# A nanobody against the sulfur carrier ThiS

A lone phenylalanine sits just ahead of the C-terminal tail of the bacterial sulfur carrier protein ThiS. Together with neighboring strands and several arginines, it forms the site for the nanobody studied here.

The target sequence is: MTTRLDSPLPQSPALDGEREIRLNGAPHRIPPSVGTLLQLVESVGCDPRAVAVEVNGAIVRRANLALTAVGAGDSVEIVRFVQGG

The starting nanobody is: EVQLVESGGGLVQPGGSLRLSCAASGFTFSNYYDAWFRQAPGKEREGVSGINSYDGSTYYADSVKGRFTISSDNAKNTVYLQMNSLRPEDTAVYYCARFELEDVDGELVPDSLYWGKGTLVTVSS

Folding the sequences together gives this model.
């Protein structure tokens, strides 16, 4: 197996308690303080009232964001609900 | 079962026009926001335009303002995207999406999201 040194982001060892996910198609590291999808949404500066969230291809309803754990290797899509004005 | 079906994509020369349609069926929410997204090869999916079912307010990405118009026909449960003055940069698969909204203390907020299969628009000479 050959690893390219010029990959888009170098993969360093996870910091203590840190996990890696795919967020909107890119690698994203999350600290141990981010355990739920709600916390993830807030941690990236998004308003939870203005987004829809998919995990591994499945929609997670708004009421379930605080109840859904985010784990290493998850593929998360945060889709902004964009309004005029 | 809920379904969104896009149509109207195709090949058009720069400066031309196309009209996309998105027919919705099986949905039960009374408050929703319909939007068009697009994804060009090798790029991230991006929001293009949206329309609120309740008050008809609209949104347009800066790259399409003045050229694209979103509208709806609630009797047919169909949303449209009229695309004028098309450019090669508009080439993408266009997706219809519906955000289902719930009322939380007088504010409508997204609860869930559904996607259509997409329709290809190619703008090329």
């Amino acid at each position: 197996m050959t690893t390219r040194l010029d990959s888009p982001l170098p993969q360093s060892p996870a910091l203590d308690g840190e996990r890696e996910i795919r967020l909107n198609g890119a690698p994203h590291r999350i600290p141990p303080s981010v355990g739920t999808l709600l916390q993830l949404v807030e941690s990236v500066g998004c308003d939870p009232r203005a987004v829809a969230v998919e995990v591994n291809g499945a929609i997670v309803r708004r009421a379930n964001l605080a109840l859904t754990a985010v784990g290493a290797g998850d593929s998360v899509e945060i889709v902004r609900f964009v309004q005029g004005g | 079962e809920v379904q969104l079906v896009e149509s109207g994509g195709g090949l058009v020369q720069p400066g031309g026009s196309l009209r996309l349609s998105c027919a919705a069926s099986g949905f039960t929410f009374s408050n929703y926001y319909d939007a068009w997204f697009r994804q060009a090869p090798g790029k991230e999916r991006e929001g293009v335009s949206g329309i609120n079912s309740y008050d008809g307010s609209t949104y347009y990405a800066d790259s399409v303002k003045g050229r694209f118009t979103i509208s709806s026909d609630n009797a047919k449960n169909t949303v449209y995207l009229q695309m004028n003055s098309l450019r090669p940069e508009d080439t993408a698969v266009y997706y219809c999406a519906r955000f289902e909204l719930e009322d939380v203390d007088g504010e409508l907020v997204p609860d869930s999201l559904y996607w259509g299969k997409g329709t290809l628009v190619t703008v090329s000479s």

Nothing here is measured in a lab: the structures are predictions, and a model's score for the interface decides each outcome. Each round makes one change to the parent, the best design so far. Positions are counted sequentially along each chain, without an antibody numbering scheme.

## The strand face and the tail

What follows from L to Y at position 113, in the nanobody's CDR3? The variant ranks lower than the parent. L113 lies against the target's A52 and V79, a small hydrophobic patch on the strands. With tyrosine the model finds no reliable pose, so it is only an inference that the ring is too bulky.

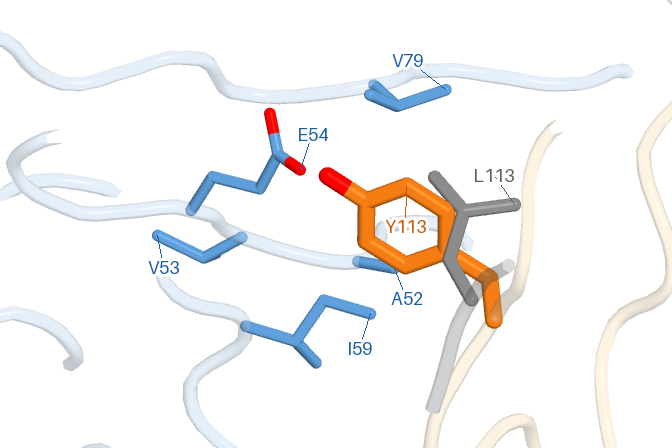
L to Y at position 113 near target A52, E54 and V79, with the old side chain gray, the new one orange and target residues blue. In every panel, a dashed line is a polar contact in that particular model; a bond that most other predictions lack is treated as absent in the text.

How does Y to S at position 33, in CDR1, compare? It ranks about level, and the parent stays. Y33 rests on the target's F81 and V82 and hydrogen-bonds to the V82 backbone. Serine keeps only the F81 contact, so the aromatic ring appears dispensable.

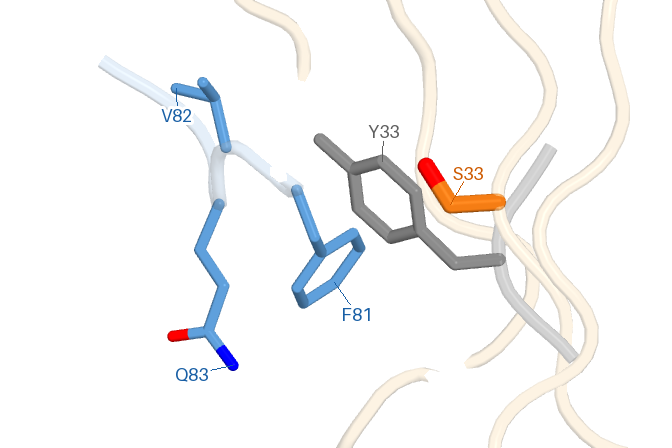
Y to S at position 33, with target F81, V82 and Q83.

What about L to I at position 108, in CDR3? This design is inferior by the score. L108 only grazes the target's F81, yet its isomer yields no dependable pose. So faint a contact does not explain the loss, though branching close to the backbone might disturb the loop.

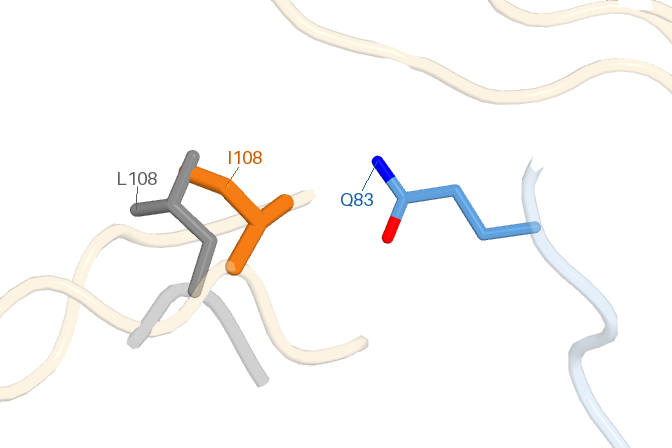
L to I at position 108, with target Q83.

Where does L to E at position 113 land? It ranks far lower, and the model cannot place the nanobody with confidence. Glutamate would bring a charge onto the target's A52 and V79, near the acidic E54. Burying a carboxylate there is probably costly.

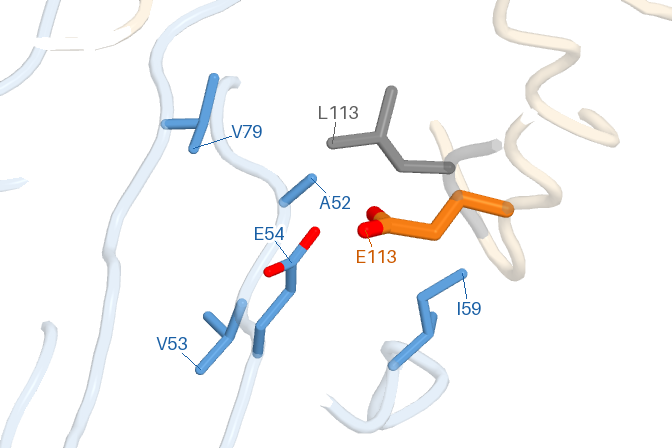
L to E at position 113, with target A52, E54, I59 and V79.

What does Y to Q at position 33 do? The result is far superior by the score and becomes the parent. Like tyrosine, glutamine touches the target's F81 and V82 and bonds to the V82 backbone. Elsewhere, the nanobody's D111 now bonds to the target's R62 backbone through its side chain instead of its main chain. These similar contacts do not account for so large a gain. Glutamine may offer the reach that serine lacks without the bulk of tyrosine.

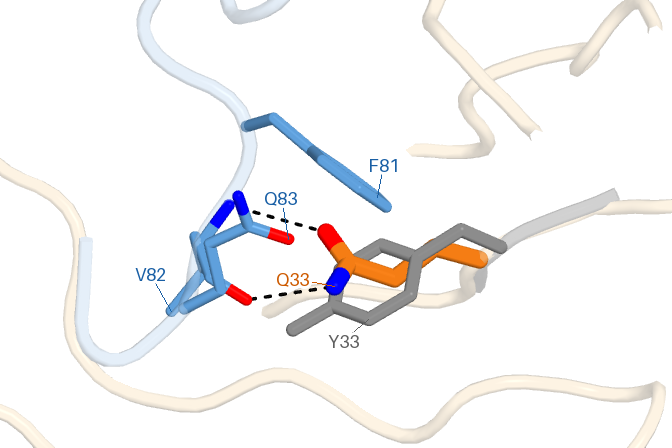
Y to Q at position 33, with target F81, V82 and Q83.

## CDR3 along the arginine-bearing loops

How does S to A at position 112 fare? It ranks higher and joins Q33 in the parent. Serine only brushes the target's I59 and R61, whereas alanine settles against I59, plausibly because a methyl group suits that nonpolar neighbor. The nanobody's Y114 also gains contact with I59 and a hydrogen bond to R61, while its V104 lets go of the target's R49.

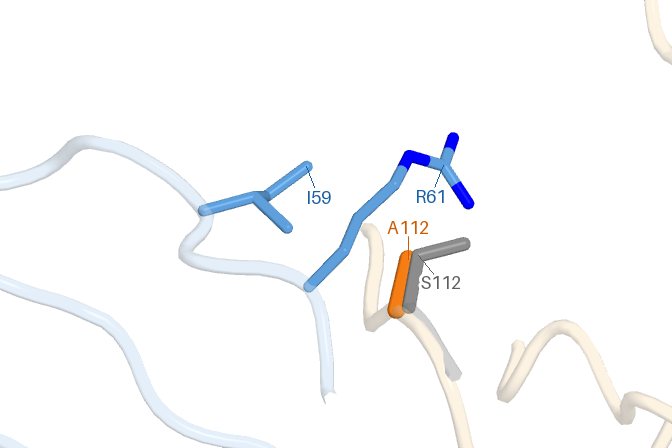
S to A at position 112, with target I59 and R61.

What comes of E to R at position 107? The ranking is essentially unchanged, so glutamate stays. A salt bridge with the target's R49 gives way to two positive charges side by side. That this costs so little suggests a peripheral pairing, perhaps screened by water.

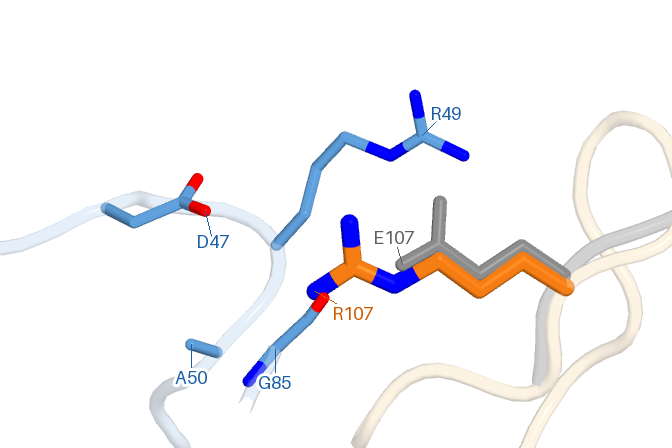
E to R at position 107, with target D47, R49 and A50.

And E to L at position 100? The design ranks lower. E100 forms a salt bridge with the target's R61, while leucine finds no lasting partner. The nanobody's A112 gains contact with R61, but its Y114 loses both I59 and the bond to R61. The acid may help hold that arginine in place.

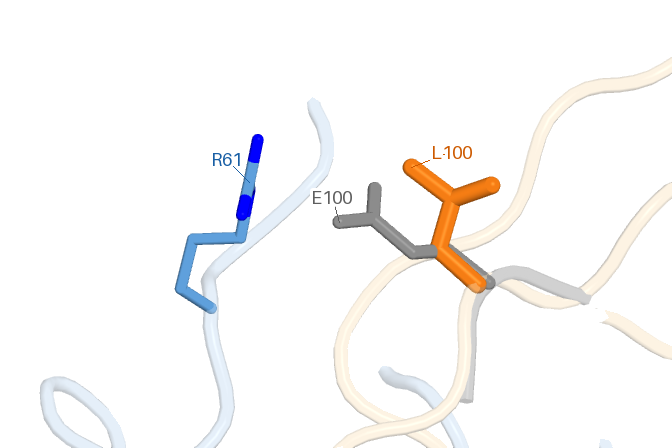
E to L at position 100, with target R61.

What is the effect of P to F at position 110? By the score, it is far inferior. Proline nestles against the target's A50, V51 and F81. Phenylalanine keeps the latter two, adds A52 and makes a main-chain hydrogen bond with R49, but the nanobody's D111 loses its bond to the R62 backbone. Proline's compact, rigid ring probably sets the loop's shape, which new contacts cannot make up for.

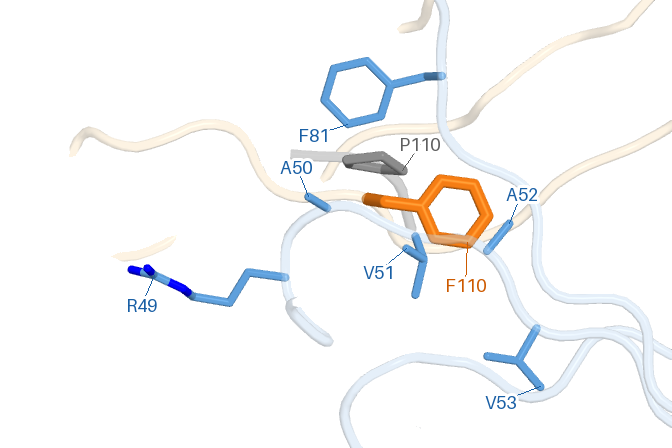
P to F at position 110, with target R49, A50, V51, A52 and F81.

Where does D to K at position 111 leave the design? It falls far below the parent in rank. D111 lies against the target's R61, forms a salt bridge with it and bonds to the R62 backbone. Lysine, likely repelled by these arginines, merely skims I59, and the pose shifts. The nanobody's Q33 and F37 lose the target's V82 and its Y59 loses Q83, while its framework residues E44 and R45 meet the target's N24.

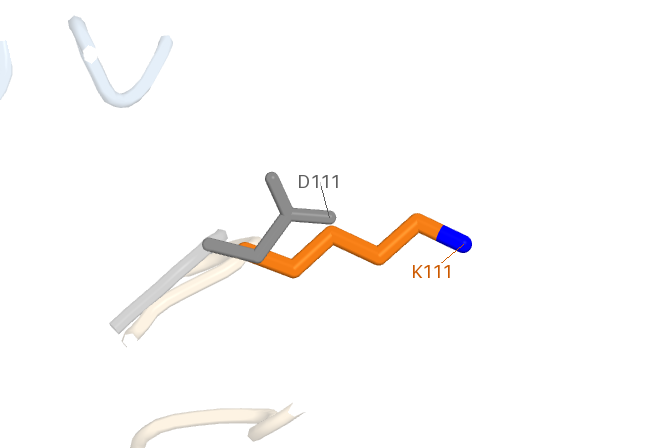
D to K at position 111, with the old binder laid onto the new pose and no target residue near enough to draw.

## CDR3 across the strands and around target R61

How does F to L at position 99, at the base of CDR3, turn out? This variant ranks far lower. F99 spans the target's A52, V79, R80 and F81, but leucine reaches only F81. The nanobody's F37 and Y59 lose contacts with the target's tail, and its E44 and R45 again meet N24. The broad ring seems to seat the nanobody on the strands.

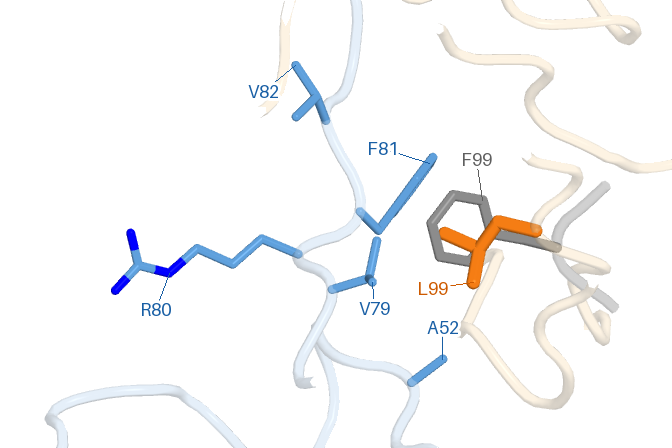
F to L at position 99, with target A52, V79, R80, F81 and V82.

What happens with A to P at position 112? The outcome is far inferior by the score. Alanine sits on the target's I59, while proline leaves the model without a trustworthy pose. Proline restricts the backbone and lacks an amide hydrogen, so it may distort a stretch that accommodates both serine and alanine.

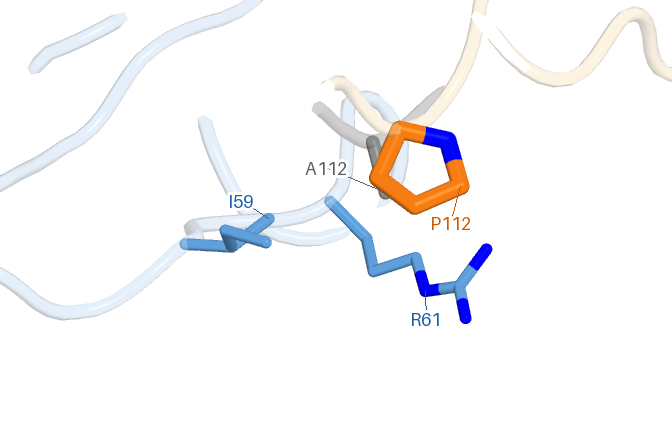
A to P at position 112, with target I59 and R61.

How is E to Y at position 100 judged? The parent ranks higher than this variant. Tyrosine makes only glancing contact with the target's R61 in place of the salt bridge, and the nanobody's Y114 again loses its bond to that arginine. Taken with leucine, this points to the negative charge as the useful feature.

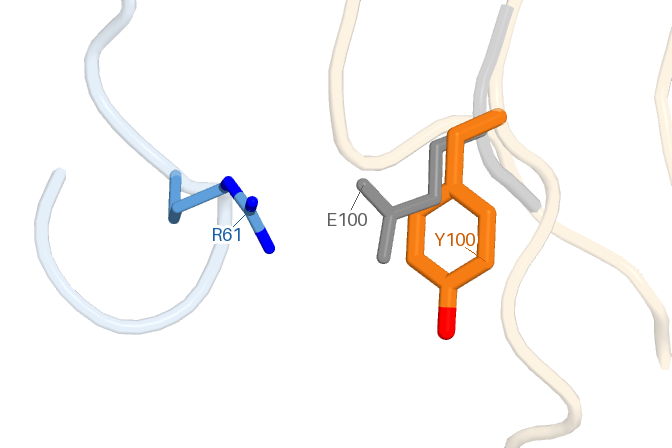
E to Y at position 100, with target R61.

What does D to V at position 111 bring? It ranks far lower. Valine still leans on the target's R61 but supplies neither the salt bridge nor the bond to the R62 backbone. The nanobody's E102 switches from R62 to R61, its E100 loses R61, and its V109 leaves the target's R49. Packing alone appears to be insufficient here.

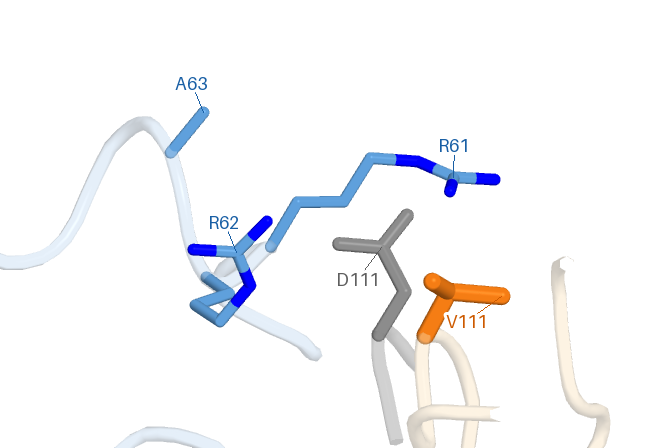
D to V at position 111, with target R61, R62 and A63.

What about L to I at position 113? It is superior by the score and is carried forward with Q33 and A112. Isoleucine keeps the target's A52 and V79 and also touches E54. Given the tyrosine and glutamate results, this patch seems to suit a medium aliphatic side chain, with isoleucine's branching the closer fit.

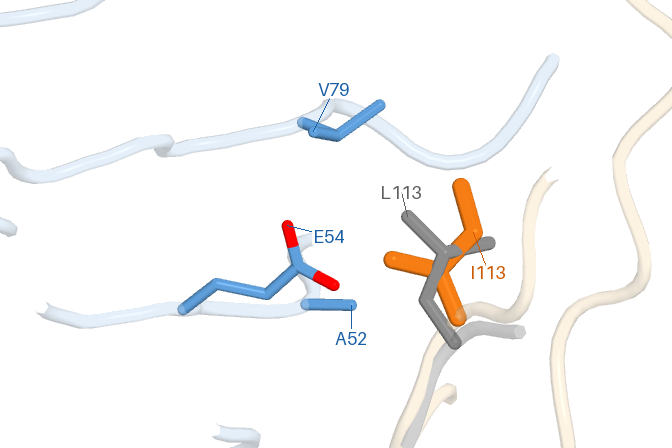
L to I at position 113, with target A52, E54 and V79.

How does D to G at position 111 compare? The score marks it as far inferior. Glycine loses aspartate's polar bonds and only brushes the target from I59 to R62. The nanobody's E102 again moves from R62 to R61, its Y114 loses the bond to R61, and its P110 leaves R49. All three replacements remove the carboxylate, which probably organizes this region.

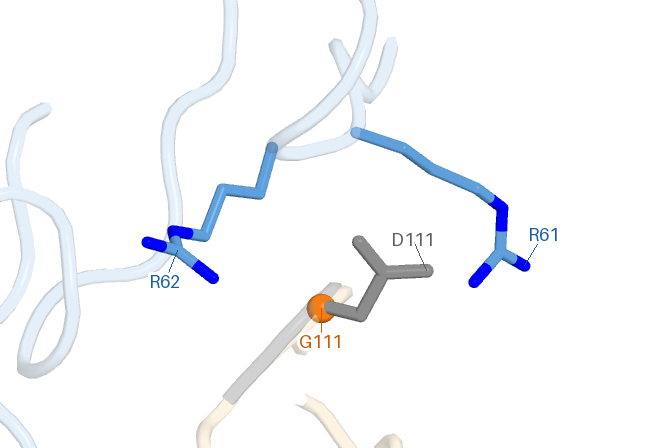
D to G at position 111, with target R61 and R62.

## The whole interface

The best design carries Y to Q at position 33, S to A at position 112 and L to I at position 113. It ranks far higher than the start, and its interface is predicted with confidence.

Its sequence is: EVQLVESGGGLVQPGGSLRLSCAASGFTFSNYQDAWFRQAPGKEREGVSGINSYDGSTYYADSVKGRFTISSDNAKNTVYLQMNSLRPEDTAVYYCARFELEDVDGELVPDAIYWGKGTLVTVSS

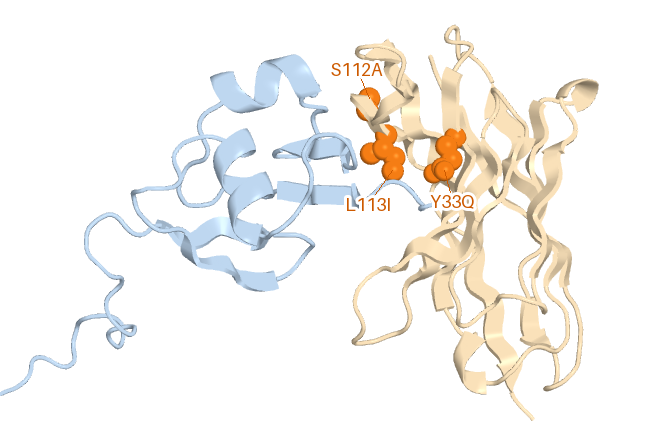
The final complex, with the target pale blue, the binder pale orange and the side chains that differ from the start as orange spheres.

The predictions favor a nanobody that covers the target's hydrophobic patch at A52, V79 and F81 with closely fitted side chains: an aromatic ring at binder position 99, proline at 110 and isoleucine at 113. They prefer glutamine at 33 against the target's F81 and V82, and alanine at 112 against its I59. Around the target's R61 and R62 they call for acids, above all the nanobody's D111, supported by E100. The charge at 107 matters little.

The changes they disfavor are removing the acid at 100 or 111, shrinking 99, enlarging 110, putting proline at 112, and placing a ring or a negative charge at 113. Even the mild swap of leucine for isoleucine is unfavorable at 108, although the predictions reward it at 113.